The binder covers a surface of the crossover junction endodeoxyribonuclease RusA from Aquificaceae that consists of a β-strand, the helix beside it and nearby loops. The site mixes exposed backbone, hydrophobic side chains and charges of both signs.

Target sequence: MISEMEEIELYLSKLPVPKSNRYIRPKGGKVFKPPRVTNWEARAIWELREQFKGDAIDYEISVDITLILPNRRKRDIDNMLKSLWDVMEKAGVIKNDNLIFEVHTVKKIEKGKEGVIIKIRPFQSP

Starting binder, a 64-residue minibinder: MKQVRVRLDIRDGDRLIKRVRVEELLDDVSDEVLDAIERQAVEEARRLNGRLDARQIHVTTEVQ

Co-folded model of the target and the binder:
């Protein structure tokens, strides 16, 4: 019998806003993020903190991501995942995104619905 | 409908460093669509590993 590894399942109600490499930079000032990114981040962090209690994961992980998409419109998936990793770190789910050794991304089209299902388990080196 | 699965391994010789898998169910599968899914896998891998060396990247694409 194969032993089941502990799996953590988390849910976000809104799709990540893709994180641009170009931040708003006032002349001579600090770089800051657009409000759409900041607002999504705040909601996502709150949702993650409500679902994940305890110390941030500090071991190597495998992550399964199901993106629930409301339509087939082309989306910047890699930058959406960048946003997702950032909020998982900021919410204290993981210590750092360099712990992510495997990611499996699945898209599901569900008209008029959106969300992210996140499943985390320890990474098992082949 | 056809299931497309792309697996991208980052390897140092035979040692697996990191893995990315992208899975999508599509009505129509063309070379352009496969290229786009493979590019997504590469960009996800770049996010995870930062720097990508093309010699370390091994891509397997399956359509069912």
């Amino acid at each position: 019998m194969i032993s089941e590894m502990e799996e953590i399942e988390l849910y976000l109600s809104k799709l990540p806003v893709p994180k641009s490499n170009r931040y708003i930079r006032p002349k001579g000032g600090k770089v800051f993020k657009p409000p759409r990114v900041t607002n999504w981040e705040a909601r996502a962090i709150w949702e993650l903190r409500e679902q994940f209690k305890g110390d941030a994961i500090d071991y190597e992980i495998s992550v399964d991501i199901t993106l629930i998409l409301p339509n087939r419109r082309k989306r910047d998936i890699d930058n959406m995942l960048k946003s997702l990793w950032d909020v998982m770190e900021k919410a204290g789910v993981i210590k750092n995104d360099n712990l992510i050794f495997e990611v499996h991304t699945v898209k599901k089209i569900e008209k008029g619905k959106e969300g992210v299902i996140i499943k985390i388990r320890p990474f098992q080196s082949p | 409908m056809k299931q497309v699965r792309v697996r991208l391994d980052i390897r140092d010789g035979d040692r697996l460093i990191k893995r990315v898998r992208v899975e999508e169910l599509l009505d129509d599968v063309s070379d352009e669509v496969l290229d786009a899914i493979e590019r997504q896998a590469v960009e996800e891998a770049r996010r995870l590993n930062g720097r990508l060396d093309a010699r370390q990247i091994h891509v397997t694409t399956e359509v069912q």

Every structure and effect described here is computed, not measured. In the starting complex, the binder's second strand pairs with the target through backbone hydrogen bonds to Phe101, Val103 and Thr105. The binder's first helix lies against the target's Ile77, Asp78, Leu81 and Lys82. Each trial alters the binder and is compared with the baseline, the best design up to that point.

## Trial 1: E23N/Q40M

With E23N/Q40M, the binder is expected to bind much less tightly. Glu23, on the binder's second strand, hydrogen bonds to the target's His104, pairs with the Thr105 backbone and touches Val106. Gln40, on the first helix, lies against the target's Ile77 and hydrogen bonds to Lys107.

The variant has no reliable placement on the target. Asparagine is shorter than glutamate and uncharged, and methionine lacks glutamine's amide, so either could cost a polar contact. Their effects cannot be separated.

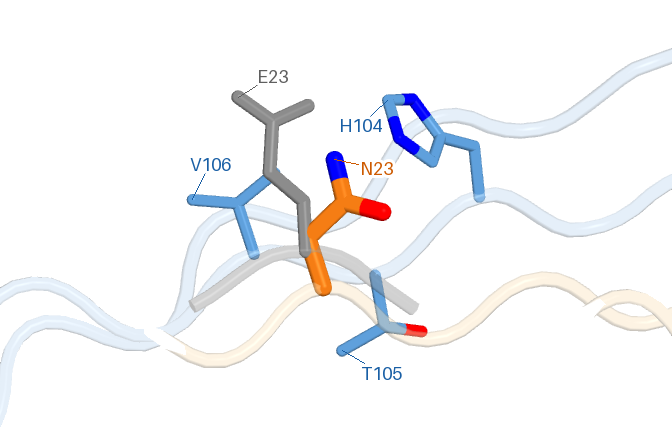
E23N is shown beside the target's His104, Thr105 and Val106, with the old side chain in gray, the new one in orange and target residues in blue. Dashes in these pictures mark polar contacts in a single prediction; the discussion ignores those that don't recur across predictions.

## Trial 2: L48F

In this model, L48F appears to leave the binder far worse at binding the target. Leu48, on the binder's first helix, makes hydrophobic contact with the target's Ile100 and Val103. With phenylalanine, the position of the binder becomes uncertain. The side chain is still nonpolar, so the likely difficulty is fitting a larger, rigid ring into the space that leucine fills.

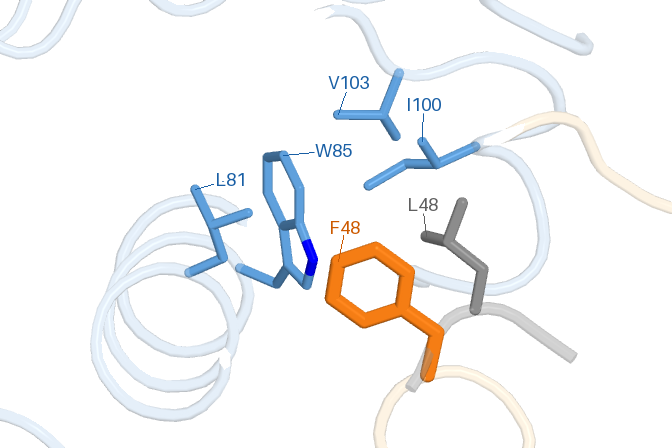
L48F is shown with the target's Leu81, Trp85, Ile100 and Val103.

## Trial 3: E43A

Introduced into the baseline, E43A produces a predicted gain in binding. Glu43, on the binder's first helix, rests against the target's Asp78, bringing negative charges together. Alanine keeps the contact without the charge, and it also suits a helix. Relief of repulsion is the probable source of the gain. E43A enters the baseline.

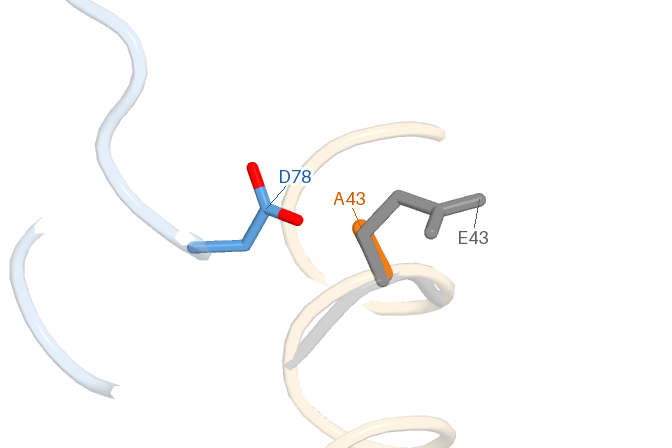
E43A is shown next to the target's Asp78.

## Trial 4: L25W/Q40I

If the binder is given L25W/Q40I, it will likely bind the target much worse. Leu25, on the binder's second strand, only grazes the target's Arg72, while Gln40 in this baseline contacts Ile77. The variant yields no dependable complex. Tryptophan adds considerable bulk, and isoleucine puts a branch close to the helix backbone. Either might disturb the fit, and the pair is discarded.

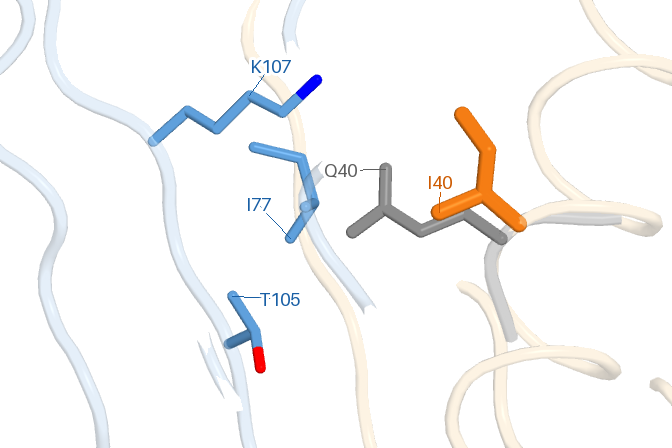
Q40I is shown with the target's Ile77, Thr105 and Lys107, with the variant overlaid on the earlier design's pose.

## Trial 5: K18V

If K18V is made, the baseline is predicted to remain by far the better binder. Lys18, on the binder's second strand, lies against the target's Phe101. With valine, no clear binding arrangement emerges. Lysine offers a long, flexible hydrocarbon stem and a positive tip, and valine gives up both the reach and the charge.

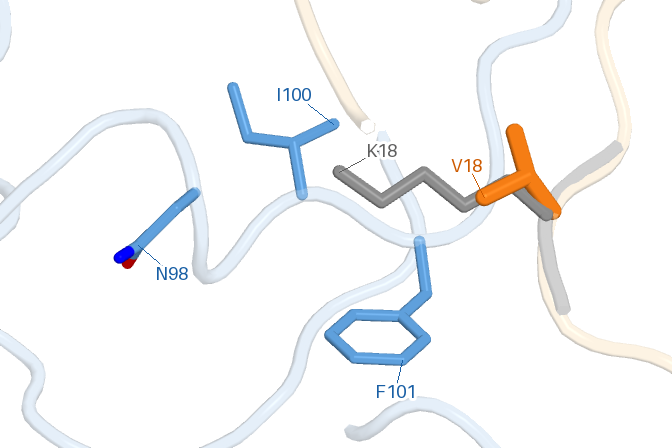
K18V is shown with the target's Asn98, Ile100 and Phe101.

## Trial 6: R47N

With R47N, the binder is expected to bind more tightly. In the current baseline, Arg47 on the binder's first helix forms a salt bridge with the target's Asp78, hydrogen bonds to Asn79 and touches Lys82. Asparagine gives up the salt bridge and the Asn79 bond, but it hydrogen bonds to the Asp78 backbone and still touches Lys82.

A small, neutral side chain may suit this spot because it can make a polar contact without holding a positive charge near Lys82. R47N joins E43A in the baseline.

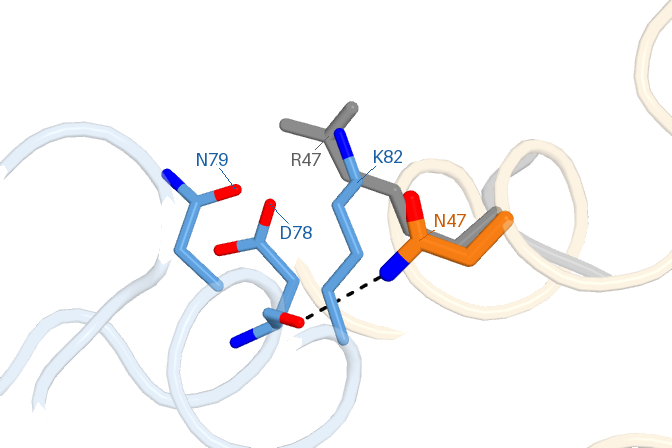
R47N is shown with the target's Asp78, Asn79 and Lys82.

## Trial 7: K18V

Applied to the updated baseline, K18V appears in the model to leave the binder much worse at binding. This time a complex can be examined. Where the binder's Lys18 rests against the target's Phe101, valine scarcely reaches the ring. Elsewhere, the binder's Leu48 gains contact with the target's Trp85, which evidently does not compensate. Lys18 stays.

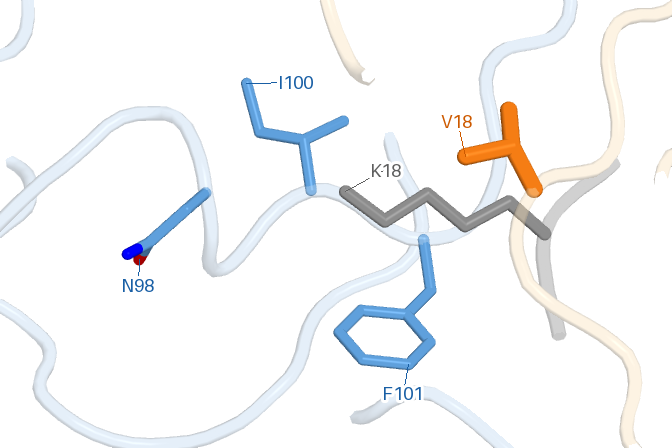
K18V is shown near the target's Asn98, Ile100 and Phe101.

## Trial 8: V22S

Introduced into the baseline, V22S produces a large predicted loss in binding. Val22, on the binder's second strand, has only marginal contact with the target's Thr105, yet the serine variant cannot be placed with confidence. So slight a contact hardly explains the loss. Valine is hydrophobic and favors β-strands, so it may help to hold the pairing strand in shape, a role that small, polar serine would fill poorly.

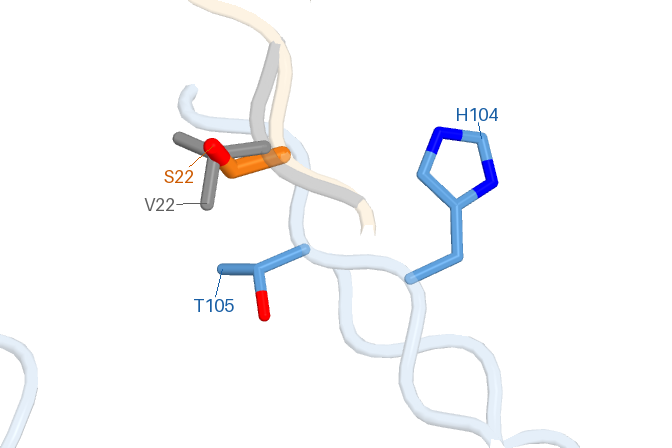
V22S is shown with the target's His104 and Thr105.

## Trial 9: E23Q/E44D

Given E23Q/E44D, the binder will likely bind the target far worse. The binder's Glu23 contacts the target's His104, Thr105 and Val106 as before. Glu44, on the first helix, lies against the target's Asp78 and Leu81 and hydrogen bonds to Thr105.

The variant's position on the target is unresolved. Glutamine keeps the length at position 23 but removes the charge, while aspartate keeps the charge at position 44 but shortens the side chain. Both changes are conservative, and the loss cannot be assigned to either.

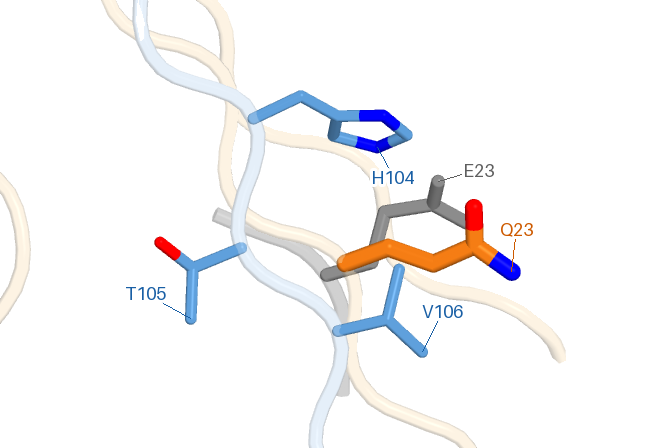
E23Q is shown with the target's His104, Thr105 and Val106.

## Trial 10: V22I/E44I

If V22I/E44I is made, the baseline is predicted to be outperformed. The binder's Ile22, like the valine it replaces, only brushes the target's Thr105. Ile44 keeps the contacts of Glu44 with the target's Asp78 and Leu81 but loses the hydrogen bond to Thr105. Elsewhere, the binder's Glu23 gains a backbone hydrogen bond with the target's Lys107, Leu48 gains contact with Trp85, and Asn47 loses contact with Lys82.

Isoleucine at position 44 removes an acid near Asp78 and offers a nonpolar partner to Leu81. At position 22 it preserves a branched, strand-favoring side chain. Either could contribute, and both are carried forward.

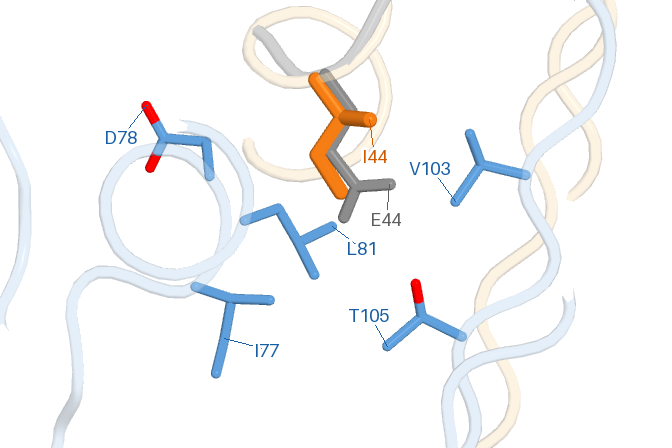
E44I is shown with the target's Ile77, Asp78, Leu81, Val103 and Thr105.

## Trial 11: T61V

With T61V, the binder is expected to bind less tightly. Position 61 is on the binder's third strand, and neither threonine nor valine makes a persistent contact with the target. The change replaces a hydroxyl with a methyl group, but the contacts do not explain the decline. Thr61 is retained.

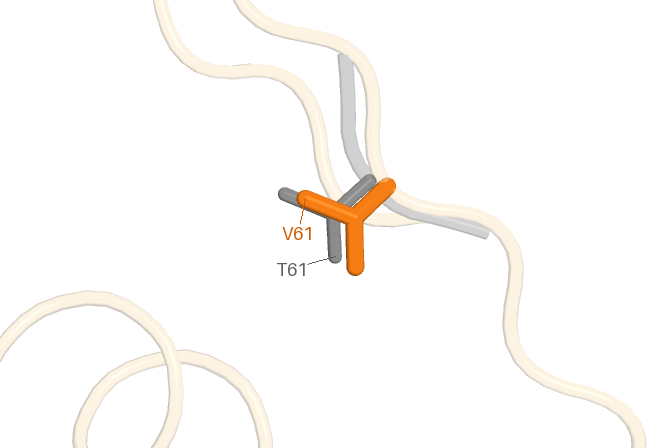
T61V is shown alone, with no target residue close enough to be drawn.

## Trial 12: K18V

On the baseline that now includes V22I/E44I, K18V appears in the model to leave the binder far worse at binding. The binder's Lys18 still lies against the target's Phe101, and the valine variant has no trustworthy placement. The gains made elsewhere have not made this lysine dispensable.

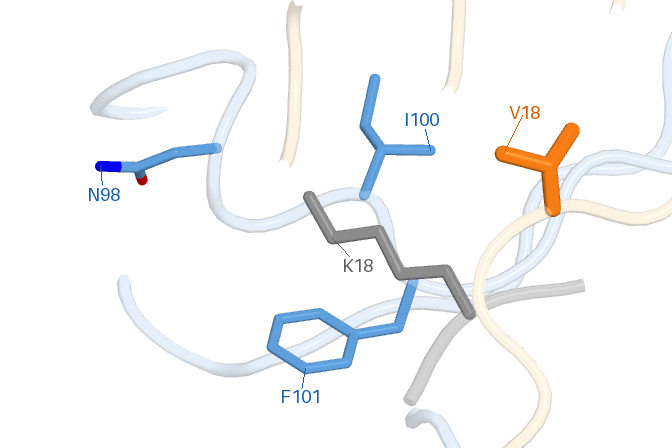
K18V is shown with the target's Asn98, Ile100 and Phe101, with the variant overlaid on the earlier design's pose.

## Trial 13: K18E

Introduced into the baseline, K18E produces a large predicted loss in binding. The binder's Glu18 lies against the target's Phe101 just as lysine does, so the contacts alone do not account for the result. Touching the ring is evidently not enough. Valine and glutamate both lack lysine's positive charge and full length, and either property may matter.

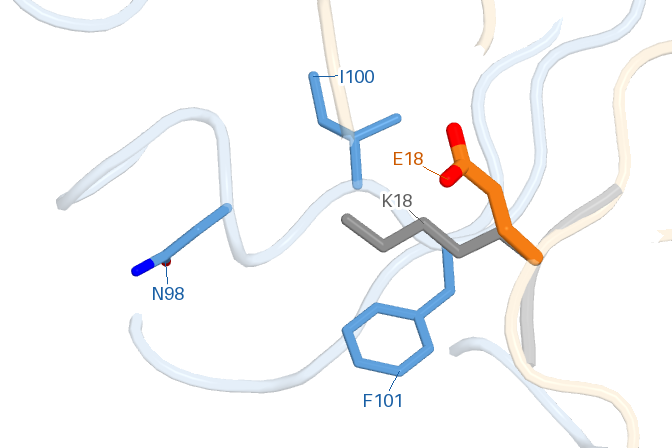
K18E is shown with the target's Asn98, Ile100 and Phe101.

## Trial 14: D27P

If the binder is given D27P, it will likely bind the target about as well as before. Asp27, in a binder loop, makes only glancing contact with the target's Arg72. Proline sits more fully against that residue, and the binder's Leu25 gains a backbone hydrogen bond to it. These additions may be offset by the loss of a negative charge near the arginine, or this edge of the site may contribute little. The baseline keeps Asp27.

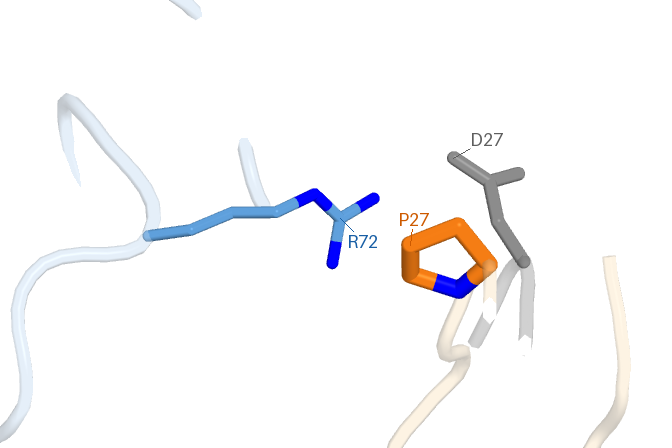
D27P is shown next to the target's Arg72.

## Trial 15: Q40T

If Q40T is made, the baseline is predicted to remain much the better binder. Threonine contacts the target's Ile77, as the binder's Gln40 does, so no lost contact explains the drop. Threonine is shorter and less favorable in a helix. Methionine and isoleucine at this position also appear in much poorer variants, although alongside other changes. Glutamine's combination of length and a polar tip may be what suits the site.

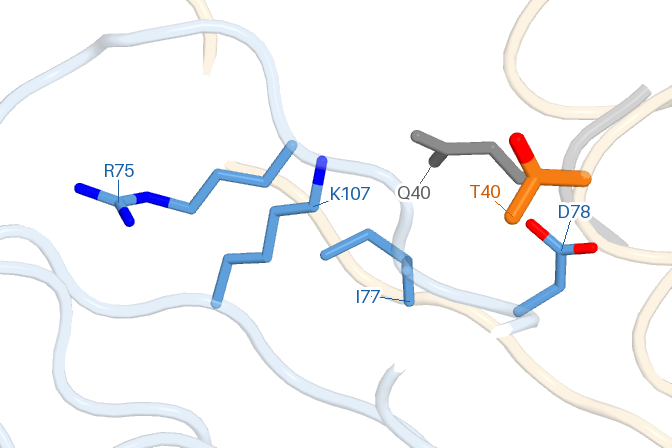
Q40T is shown with the target's Arg75, Ile77, Asp78 and Lys107.

## Trial 16: I22D

With I22D, the binder is expected to bind far less tightly. The binder's Ile22 has little contact with the target beyond brushing Thr105, but the aspartate variant gives no convincing complex. Aspartate is charged and poorly suited to β-strands. Together with the serine result, this suggests that a branched hydrophobic residue here supports the strand that pairs with the target.

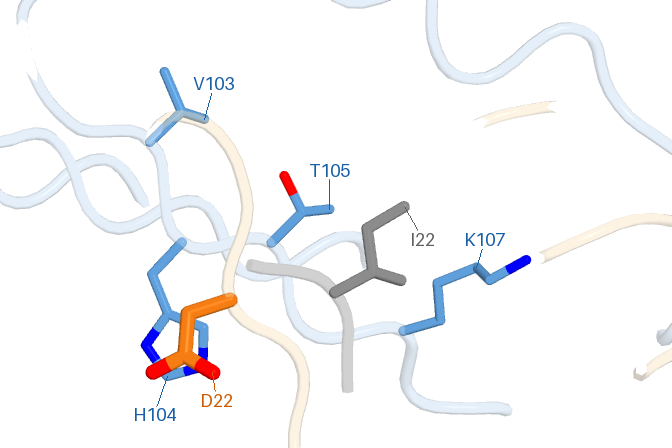
I22D is shown with the target's Val103, His104, Thr105 and Lys107, with the variant overlaid on the earlier design's pose.

## Trial 17: K18I

In this model, K18I appears to leave the binder much worse at binding the target. The binder's Lys18 rests against the target's Phe101, whereas the isoleucine variant cannot be positioned reliably. A larger hydrophobic group than valine therefore does not replace lysine either. This is consistent with a need for lysine's reach, its charge or both.

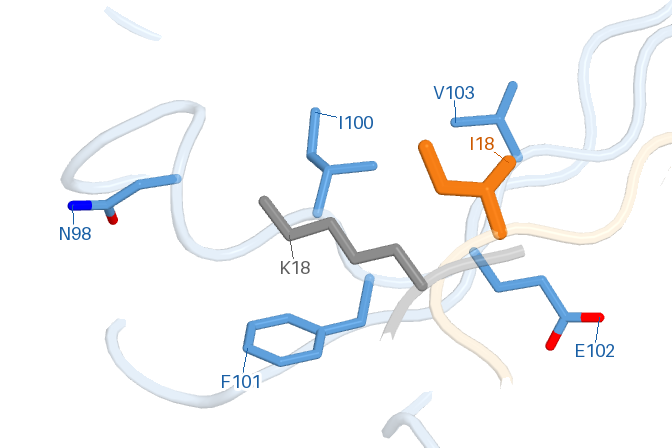
K18I is shown with the target's Asn98, Ile100, Phe101, Glu102 and Val103, with the variant overlaid on the earlier design's pose.

## The final design and what the target favors

The best design is the one from trial 10, which carries V22I/E43A/E44I/R47N. It is predicted to bind far better than the starting binder, and its interface is modelled with confidence.

Final binder: MKQVRVRLDIRDGDRLIKRVRIEELLDDVSDEVLDAIERQAVAIARNLNGRLDARQIHVTTEVQ

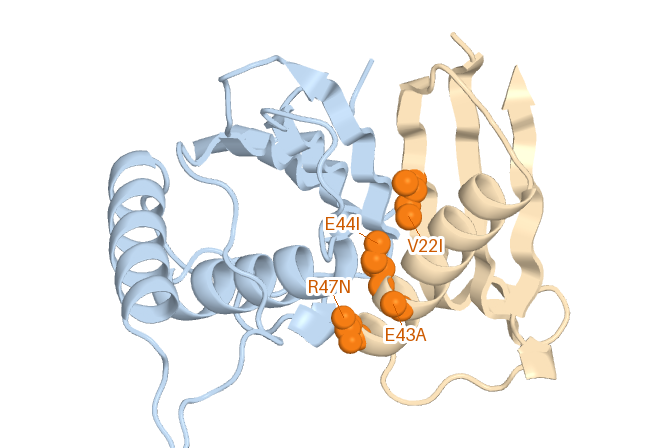
The whole final complex is shown with the target in pale blue, the binder in pale orange and the side chains that differ from the start as orange spheres.

The predictions favor a binder that pairs a strand with the target's own. The backbones of the binder's Arg19, Arg21 and Glu23 hydrogen bond along the target's Phe101, Val103, Thr105 and Lys107. Arg21 and Glu23 also bond to the target's His104, Glu24 forms a salt bridge with Lys107, and Leu16 touches Pro126. On this strand, lysine is preferred at position 18, against the target's Phe101, and valine or isoleucine at position 22. Glutamate is the prudent choice at position 23, although it is never changed alone.

On the binder's helix, the predictions favor neutral side chains facing the target's Asp78: a small alanine at position 43 and an asparagine at 47 that bonds to the target backbone. Isoleucine at 44 suits the neighboring Leu81, though its benefit is seen only together with V22I. Glutamine is preferred at 40, against the target's Ile77, and leucine at 48, against Trp85, Ile100 and Val103.

The predictions argue against an acid at binder position 43, a bulky ring at 48, a short polar residue at 22 or 40, and replacement of Lys18 or Thr61 by the residues tried. Extra contact with the target's Arg72 brings no predicted advantage in the one trial that shows it.